The face of the target that the binder covers is part sheet, part loop. Its strands offer a patch of Trp, Tyr, Phe and Met side chains, with a few acidic and polar groups set among them. The loops around it carry Leu, Pro and Val, along with many Glu and Asp residues. A binder here has two tasks: to fill an oily, aromatic surface and to answer a ring of negative charge.

The target is a VOC family protein from Arthrobacter, and the binder is a nanobody. All that follows, structures and outcomes alike, is a model's computed prediction of binding, not a measurement. Numbering runs sequentially along each chain, so the nanobody's numbers follow no antibody scheme.

Target sequence: MPAAPDRFPAGSPCWADLTSSDPARAREFYAGLLGWDTVDLGRASGHYLHFRHNGDVVAGMMQNSPETTFPDFWTVYLASDDAGATAGSAAAAGGQVLLDPARALDQGTVAVLGDPTGAAIGVWQPDTLRGFARIDETRAPVWYELMTNNYPAALEFYRNVFGWETAVLSDTSEFRYSTLQSNGRPVAGVMDAAEGLPEDIPSHWEIYFGHADIDAAAEQAEQLGGSVLSVPEDSDYGRMVQLADPTGAAFWLMAAPEA

Starting nanobody: QVQLQESGGGLVQAGGSLRLSCAASGTIYRNDLMGWYRQAPGKERELVAGIWISGSTKYADSVKGRFTISRDNAKNTVYLQMNSLKPEDTAVYYCAVRRRPHRGIKKPYIYWGQGTQVTVSS

In silico complex, binder last:
Amino acid sequence: MPAAPDRFPAGSPCWADLTSSDPARAREFYAGLLGWDTVDLGRASGHYLHFRHNGDVVAGMMQNSPETTFPDFWTVYLASDDAGATAGSAAAAGGQVLLDPARALDQGTVAVLGDPTGAAIGVWQPDTLRGFARIDETRAPVWYELMTNNYPAALEFYRNVFGWETAVLSDTSEFRYSTLQSNGRPVAGVMDAAEGLPEDIPSHWEIYFGHADIDAAAEQAEQLGGSVLSVPEDSDYGRMVQLADPTGAAFWLMAAPEA
Amino acid sequence: QVQLQESGGGLVQAGGSLRLSCAASGTIYRNDLMGWYRQAPGKERELVAGIWISGSTKYADSVKGRFTISRDNAKNTVYLQMNSLKPEDTAVYYCAVRRRPHRGIKKPYIYWGQGTQVTVSS
Repeated sequence: MPAAPDRFPAGSPCWADLTSSDPARAREFYAGLLGWDTVDLGRASGHYLHFRHNGDVVAGMMQNSPETTFPDFWTVYLASDDAGATAGSAAAAGGQVLLDPARALDQGTVAVLGDPTGAAIGVWQPDTLRGFARIDETRAPVWYELMTNNYPAALEFYRNVFGWETAVLSDTSEFRYSTLQSNGRPVAGVMDAAEGLPEDIPSHWEIYFGHADIDAAAEQAEQLGGSVLSVPEDSDYGRMVQLADPTGAAFWLMAAPEA
Repeated sequence: QVQLQESGGGLVQAGGSLRLSCAASGTIYRNDLMGWYRQAPGKERELVAGIWISGSTKYADSVKGRFTISRDNAKNTVYLQMNSLKPEDTAVYYCAVRRRPHRGIKKPYIYWGQGTQVTVSS
């Protein structure tokens, strides 16, 4: 399962990019931590960057506005066959259109939506860029998770707008979690975070990248100017840790369980 | 690998005040909630108040306006100021650190202190 599919199913995570206030610092950080290099797509793209692992694109990056009051962040994108129709469905389903569908050169059509719980989610209608070239392995994207303050409303939105088929992983008073199922496999998660998020942290999507040695990576992240946001911890899906890069964009690292 | 040392409980008249403190050894992370739970005889343990490193707080409805939680980041210590105490506040108060759950760890791991008795006489 190491190679990305030729085409991501509609509604599935297919791309992610970093909005960074200091792209040069971010390039150094992700190169050191994840071995990524970069390709600048040039002036016509506003100097959009591709992060690559072994020559295969794994994420993008763009400059955060110097006037912004928003912190730096990773955006997850869901595949769509028609970004305009998806944006229309989102507006009709109680969501917001934060960025109207627009062409990204010859690569595809992008939109950004707010779900009714306040989480931002990207929409990607591919043309020449299908999405990730490499997934589900070390130094590549491996998981995508919505932290929501309104779990039922979020599930309804993603089912209605993106056609999600969902499975309940947990439905206890302590922990509610559902997964998006694609071709019989889980590809993204929705976690009820109403009790777990501080009031000043809105609903949002989180991204996980693979790494072979979580404890070493956490130490290296601090040496590279980032920070450790959670305890490195074992789970049924491997060891994991949440980190922030030097300008505060949060992401997870995850290792597969040992065989 | 977090150890919690509580102090400050005791017996007090209704309407009185107490201040609890809890010092943590080990690392408390941004995603962790540190604070107090309480357990009255025959009842389940319930969250009373918690605070994140950011300073954001969470209170049970039954204590809002009467209890105030605060944090000394330099000492890795939290304090619970309990004012206008009522007999129904009588319980064992447990300092706790609650880790965030994950899909492979469905129930949050909680580190518990030993507990301190608070008794409010009528």

In the starting design, CDR1 lies along the target's 227–231 loop: Tyr29 rests against Val228 to Val231, and the backbones of Arg30 and Asn31 bond to that of Leu229. CDR2 meets the 195–200 loop through Trp52, Ser56 and Lys58. CDR3 covers the sheet, with Arg100 bridging Glu145 and Glu206, and Arg103 among Trp143, Leu169, Tyr177 and Tyr237. This is the first parent.

## Design 1: G104S

Gly104, in CDR3, becomes Ser. The G104S change seems to hurt, and the predicted loss is large. In the parent, the backbone of binder Gly104 bonds to that of target Asp236. Ser104 gives up that bond, hydrogen-bonds to Ser235 and touches Asp236 and Tyr237. The new contacts do not compensate, perhaps because even a small side chain crowds this spot. The parent is unchanged.

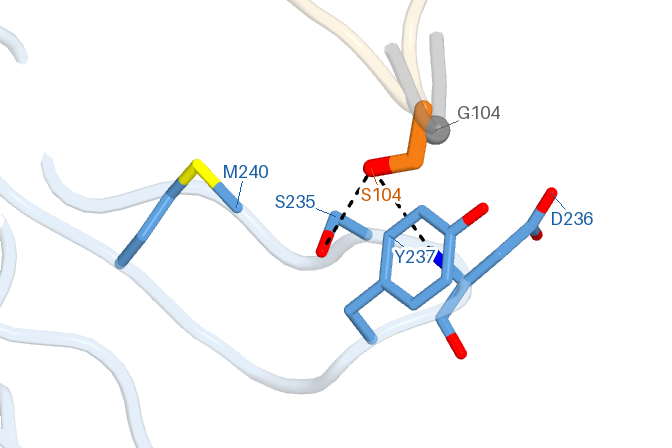
Close-up of G104S, with the old side chain in gray, the new one in orange and target residues Ser235, Asp236, Tyr237 and Met240 in blue. In every panel, a dashed line is a polar contact in that particular model; the discussion ignores those that don't recur across predictions.

## Design 2: G104L

The same glycine is replaced by Leu. Record for G104L. Predicted outcome: large loss of affinity. The model finds no placement it trusts for this variant, so no new contacts can be read. What is at stake is again the backbone bond to Asp236. Leu is bulky and oily where the parent has no side chain at all, and size is the likely difficulty. The parent stays.

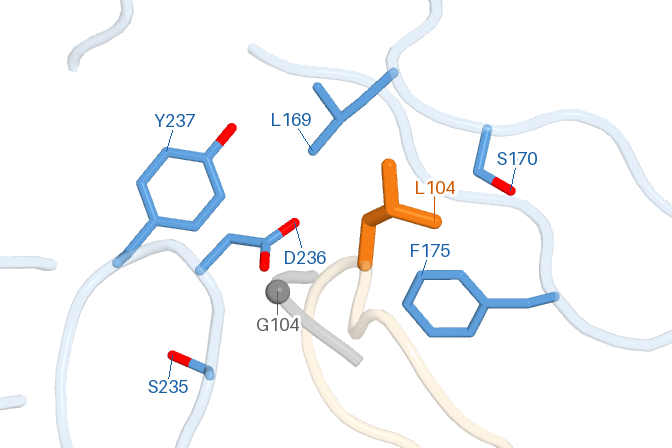
Close-up of G104L near target residues Leu169, Ser170, Phe175, Ser235, Asp236 and Tyr237.

## Design 3: W52Y

Trp52, in CDR2, becomes Tyr. The W52Y variant's affinity probably stays level with the parent's. Trp52 lies against target Leu197 and Pro198; Tyr52 keeps Pro198 and adds a hydrogen bond to the backbone of Gly196. Nearby, binder Lys58 trades its salt bridge with Glu195 for bonds to the backbone of Glu195 and Leu197. One plausible reading is that a smaller aromatic ring with a polar group makes up for the lost surface. With no predicted gain, Trp52 remains in the parent.

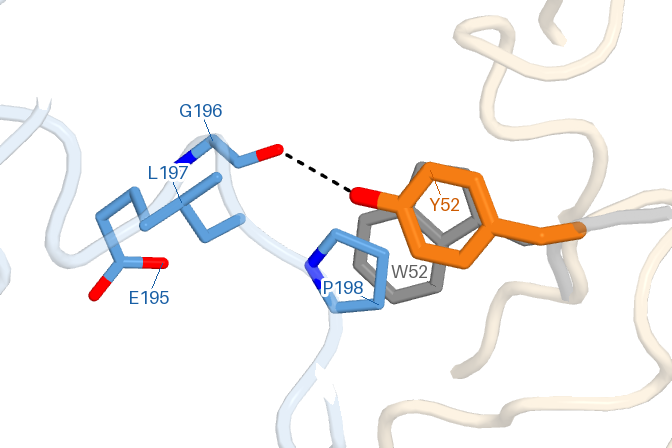
Close-up of W52Y beside target residues Glu195, Gly196, Leu197 and Pro198.

## Design 4: R99Y

Arg99, in CDR3, becomes Tyr. The R99Y change seems to hurt, with a large predicted drop in affinity. Arg99 rests along target Val231, while Tyr99 finds no lasting partner. Binder Arg30 also loses its backbone bond to Leu229. The loss fits these missing contacts: the aromatic ring does not stand in for the long Arg chain. Arg99 stays in the parent.

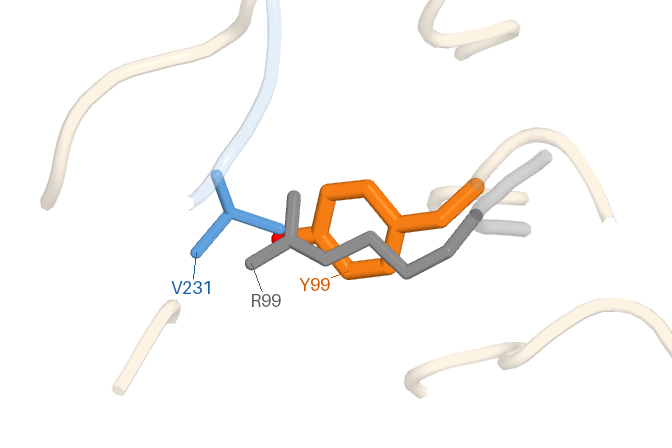
Close-up of R99Y next to target residue Val231.

## Design 5: N31S/W52L/R103Y

Three replacements arrive together: Asn31 to Ser in CDR1, Trp52 to Leu in CDR2, and Arg103 to Tyr in CDR3. Record for N31S/W52L/R103Y. Predicted outcome: gain of affinity. The binder settles in a somewhat different pose. Ser31 keeps the backbone bond to Leu229 but loses Asn31's bond to Gln242, and Leu52 keeps only Pro198. Tyr103 holds the same four residues as Arg103, adds Met240, and its backbone bonds to Glu145 and Tyr208. A neutral ring may suit this aromatic pocket better than a charged chain, but the three effects cannot be separated. This design becomes the parent.

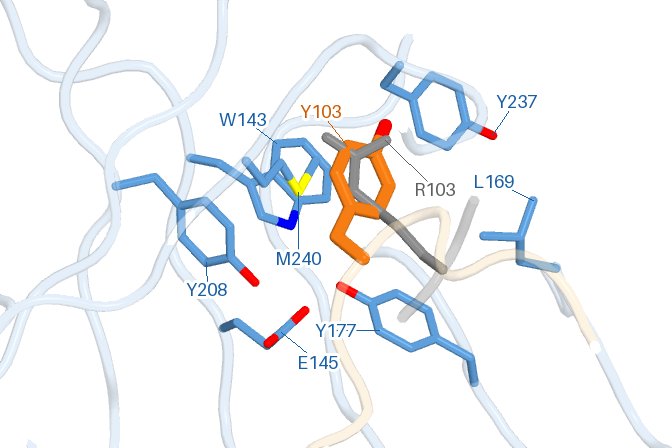
Close-up of R103Y among target residues Trp143, Glu145, Leu169, Tyr177, Tyr208, Tyr237 and Met240.

## Design 6: S31R/Y59H/G104Q

Ser31 becomes Arg, Tyr59 in CDR2 becomes His, and Gly104 becomes Gln. The S31R/Y59H/G104Q variant's affinity probably sinks far below the parent's. On paper little is missing. Arg31 keeps the backbone bond to Leu229 and reaches Gln242, His59 keeps its backbone bond to Glu199, and Gln104 keeps the one to Asp236. Tyr103, however, loses Trp143. A side chain at position 104 is again a possible cause, though the combination does not isolate it. The parent stands.

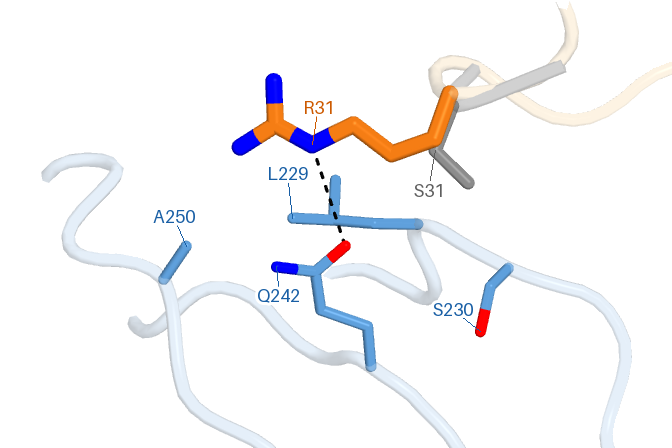
Close-up of S31R near target residues Leu229, Ser230, Gln242 and Ala250.

## Design 7: Y29N/K58N/Y103W

Tyr29 in CDR1 becomes Asn, Lys58 in CDR2 becomes Asn, and Tyr103 becomes Trp. The Y29N/K58N/Y103W change seems to hurt, and the model expects a large loss. It offers no dependable pose, so only the parent's contacts can be described. Tyr29 spans Val228 to Pro232, Lys58 bonds to the backbone of Ala194, and Tyr103 fills the aromatic pocket. Asn is smaller than Tyr and lacks the charge of Lys, so both could weaken the grip, but no single replacement can be blamed. The parent is kept.

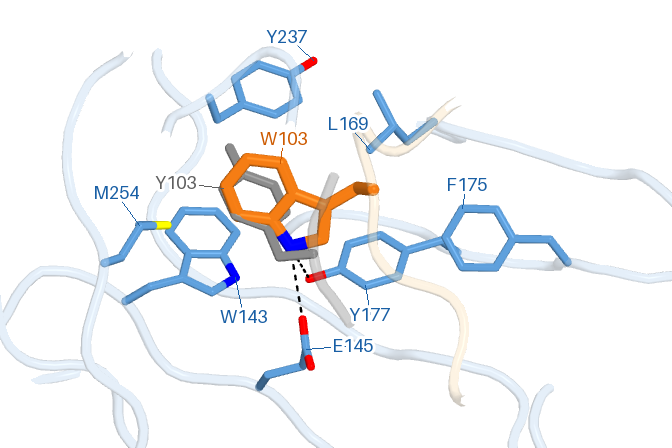
Close-up of Y103W with target residues Trp143, Glu145, Leu169, Phe175, Tyr177, Tyr237 and Met254.

## Design 8: K58E

Lys58 alone changes, to Glu. Record for K58E. Predicted outcome: large loss of affinity. Lys58 bonds to the backbone of target Ala194, in a loop that also holds Glu195 and Glu199. The model cannot place the variant with confidence. The likeliest reason is charge: Glu brings a negative group to a negative stretch of the target, where Lys brings a positive one. Lys58 remains in the parent.

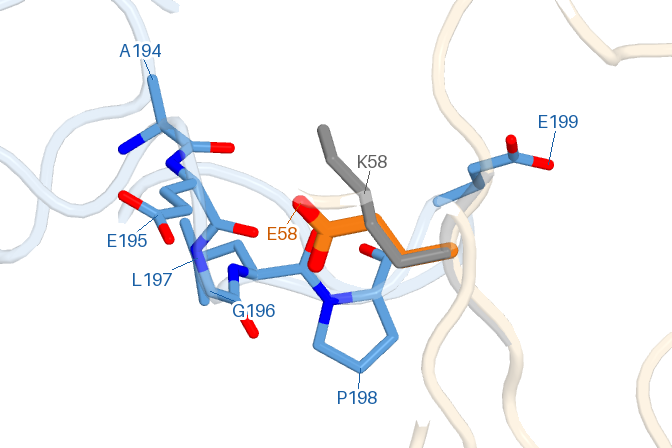
Close-up of K58E, laid onto the earlier design's pose, near target residues Ala194, Glu195, Gly196, Leu197, Pro198 and Glu199.

## Design 9: S56Y

Ser56, in CDR2, becomes Tyr. The S56Y variant's affinity probably sinks far below the parent's. Ser56 touches Pro198 and hydrogen-bonds to Asp200 of the target. No reliable pose emerges for Tyr56, so its contacts are unknown. Tyr also has a hydroxyl, which makes its much greater size the more likely problem. The parent keeps Ser56.

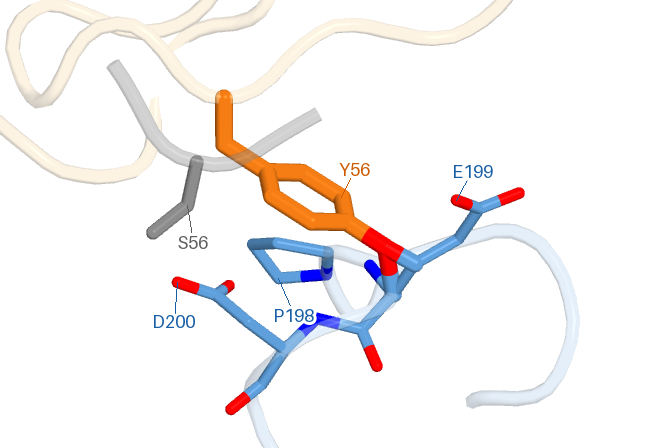
Close-up of S56Y beside target residues Pro198, Glu199 and Asp200.

## Design 10: I105S

Ile105, in CDR3, becomes Ser. The I105S change seems to help, giving a plain predicted gain. Both side chains lie against target Phe175, so the direct contact hardly differs. Around it, Tyr103 gains Tyr208 and Lys106 gains Asp236, while Lys107 loses its salt bridge with Glu174. These mixed shifts do not clearly explain the gain; they show only that a large oily side chain is not needed here. Ser105 is carried into the new parent.

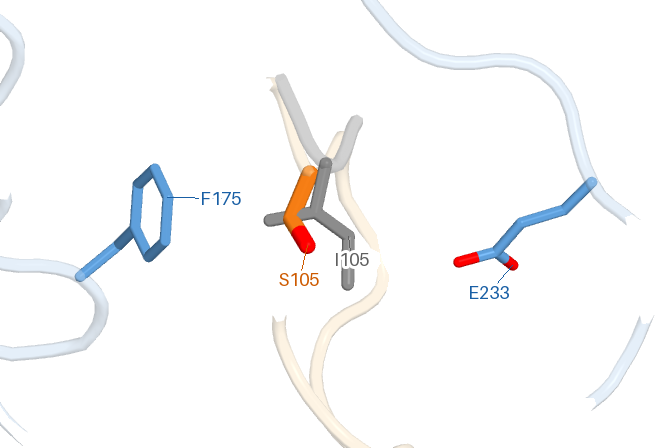
Close-up of I105S with target residues Phe175 and Glu233.

## Design 11: Y103V

Tyr103 becomes Val. Record for Y103V. Predicted outcome: no change in affinity, or very little. Tyr103 touches Trp143, Leu169, Tyr177, Tyr208, Tyr237, Met240 and Met254. Val103 keeps Trp143, Tyr177, Tyr208 and Met240, and of the two backbone bonds it keeps the one to Glu145. The bond between Gly104 and Asp236 goes, while Arg100 gains Gln242. Val is smaller but still oily, which may be why the pocket accepts it. The parent retains Tyr103.

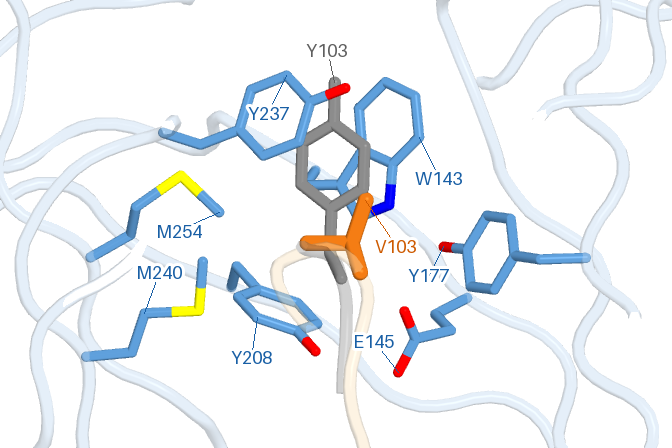
Close-up of Y103V among target residues Trp143, Glu145, Tyr177, Tyr208, Tyr237, Met240 and Met254.

## Design 12: S56L/K58W/S105W

Ser56 becomes Leu, Lys58 becomes Trp, and Ser105 becomes Trp. The S56L/K58W/S105W variant's affinity probably sinks below the parent's. Leu56 touches Pro198, Asp200 and Ile201 but loses the hydrogen bond to Asp200. Trp58 spreads over Glu195, Gly196 and Leu197, and Trp105 still meets Phe175. The added oily surface may not repay the lost polar bond and the lost positive charge beside Glu195. Which replacement matters most is unresolved, and the parent holds.

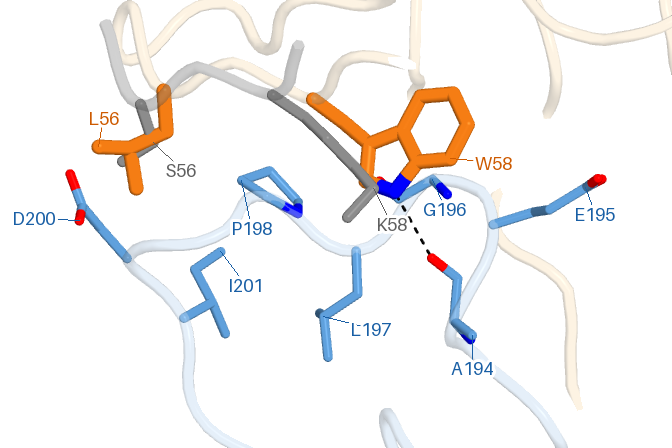
Close-up of K58W and S56L near target residues Ala194, Glu195, Gly196, Leu197, Pro198, Asp200 and Ile201.

## Design 13: G104D

Gly104 becomes Asp. The G104D change seems to hurt, and badly, by the model's estimate. Asp104 bonds to the backbone of Asp236 and Tyr237, but its negative charge sits close to that of Asp236. Tyr103 loses both backbone bonds, to Glu145 and Tyr208. Repulsion between like charges probably adds to the cost of placing any side chain here. Gly104 stays in the parent.

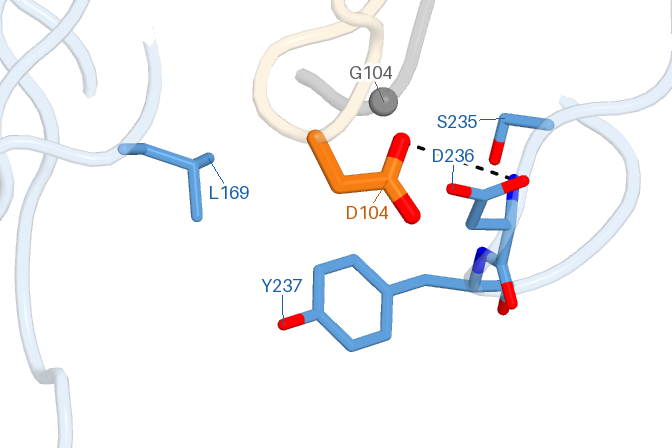
Close-up of G104D with target residues Leu169, Ser235, Asp236 and Tyr237.

## Design 14: Y109K

Tyr109, near the end of CDR3, becomes Lys. Record for Y109K. Predicted outcome: gain of affinity. Tyr109 rests against Glu174 and Phe175; Lys109 has no lasting contact of its own. Elsewhere, Lys106 forms a salt bridge with Asp236, Arg100 bonds to Gln242 and Pro108 meets Phe175, though Gly104 loses its backbone bond to Asp236. A positive charge near an acidic surface may help even without direct contact, but that is only an inference. Lys109 joins the parent.

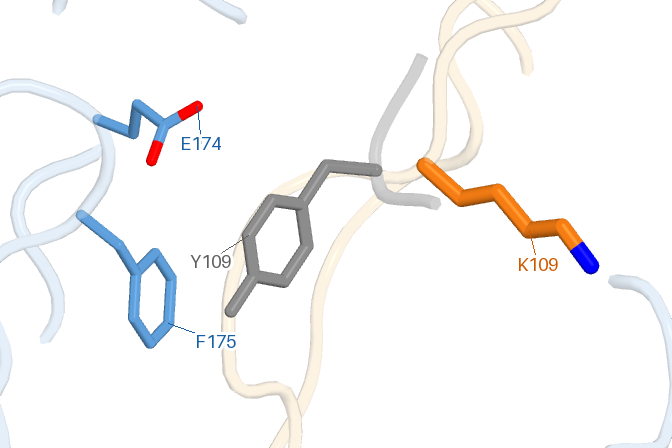
Close-up of Y109K near target residues Glu174 and Phe175.

## Design 15: S31N/Y103P/P108K

Ser31 becomes Asn, Tyr103 becomes Pro, and Pro108 in CDR3 becomes Lys. The S31N/Y103P/P108K variant's affinity probably sinks far below the parent's. Asn31 keeps the backbone bond to Leu229 and gains Gln242, and Lys108 forms a salt bridge with Glu195. Pro103, by contrast, loses Trp143, Tyr208, both Met contacts and both backbone bonds. That loss in the pocket may outweigh the gains at the edges, though three replacements are mixed here. The parent is unchanged.

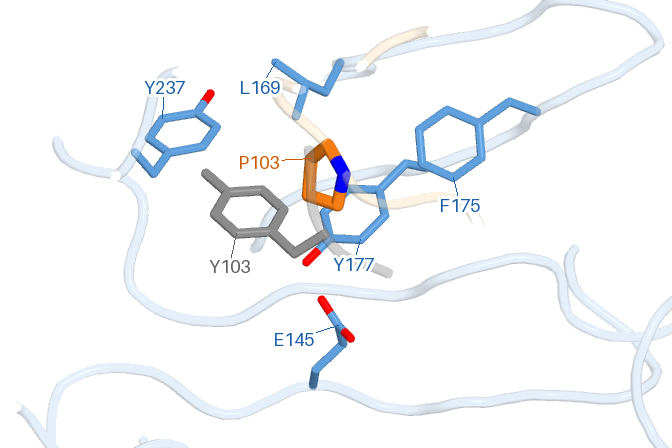
Close-up of Y103P, with the old binder laid onto the new pose, near target residues Glu145, Leu169, Phe175, Tyr177 and Tyr237.

## Design 16: Y103P

Here Tyr103 alone becomes Pro. The Y103P change seems to hurt, again with a large predicted loss. Pro103 touches only Glu145 and Tyr177, and both backbone bonds are gone. Pro is small and rigid, and probably can neither fill the pocket nor keep those bonds. On its own it is enough to produce a large predicted loss, so the previous design's failure needs no fault at positions 31 or 108. The parent keeps Tyr103.

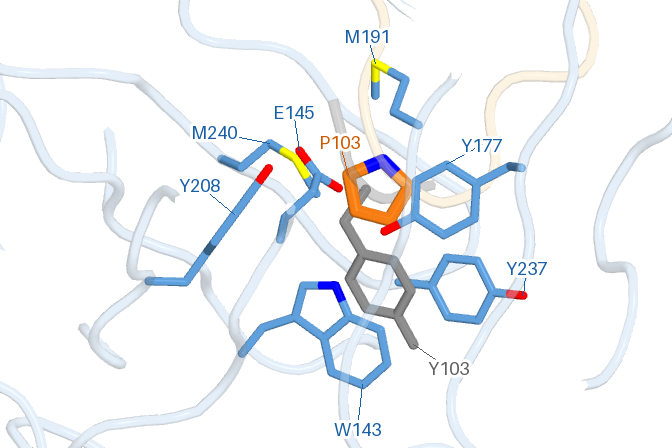
Close-up of Y103P with target residues Trp143, Glu145, Tyr177, Met191, Tyr208, Tyr237 and Met240.

## The overall best

The best design is the parent that Y109K produced. It differs from the start by N31S/W52L/R103Y/I105S/Y109K, and its predicted affinity is far above the start's. Whether it binds in reality is unknown.

Final nanobody: QVQLQESGGGLVQAGGSLRLSCAASGTIYRSDLMGWYRQAPGKERELVAGILISGSTKYADSVKGRFTISRDNAKNTVYLQMNSLKPEDTAVYYCAVRRRPHYGSKKPKIYWGQGTQVTVSS

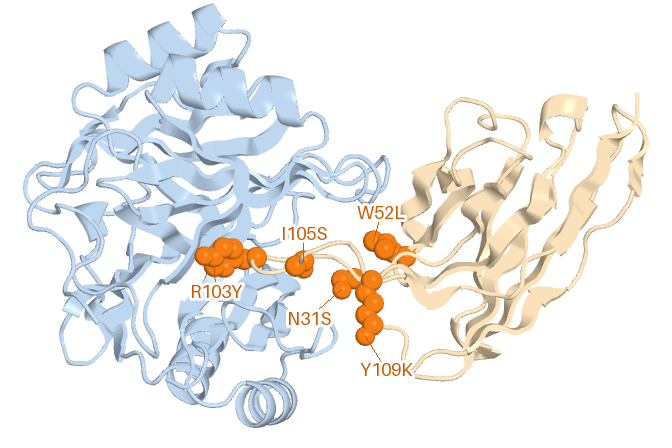
The whole final complex, with the target in pale blue, the binder in pale orange and the side chains that differ from the start as orange spheres.

## What this target wants from a binder

The predictions favor an oily side chain at binder position 103, set among Trp143, Tyr177, Tyr208 and Met240. Tyr and Val come out level, while Pro is strongly disfavored. Position 104 is best left as Gly: Ser, Leu and Asp each cost a great deal alone, and Gln appears in a losing combination.

Facing the acidic loops, positive charge is favored. Lys58 should not become Glu, and Asn and Trp there appear only in losing combinations. Arg98, Arg100, Lys106 and Lys107 meet Glu195, Glu206, Asp236 and Glu174 in the final model, but were never varied, so their value is inferred from contacts alone. Arg99, against Val231, should not become Tyr.

Small and polar suits position 56, where Ser reaches Asp200 and Tyr is strongly disfavored. Ser is also preferred to Ile at 105, and Lys to Tyr at 109, though the contacts explain neither fully. Position 52 looks tolerant: Tyr matches Trp, and Leu arrived within a winning set. In CDR1, Tyr29 and the backbone bonds to Leu229 hold the 227–232 loop, and the separate value of Ser31 remains untested.

Above all, the predictions advise against bulk at 104 and 56, negative charge at 58 and 104, and Pro at 103.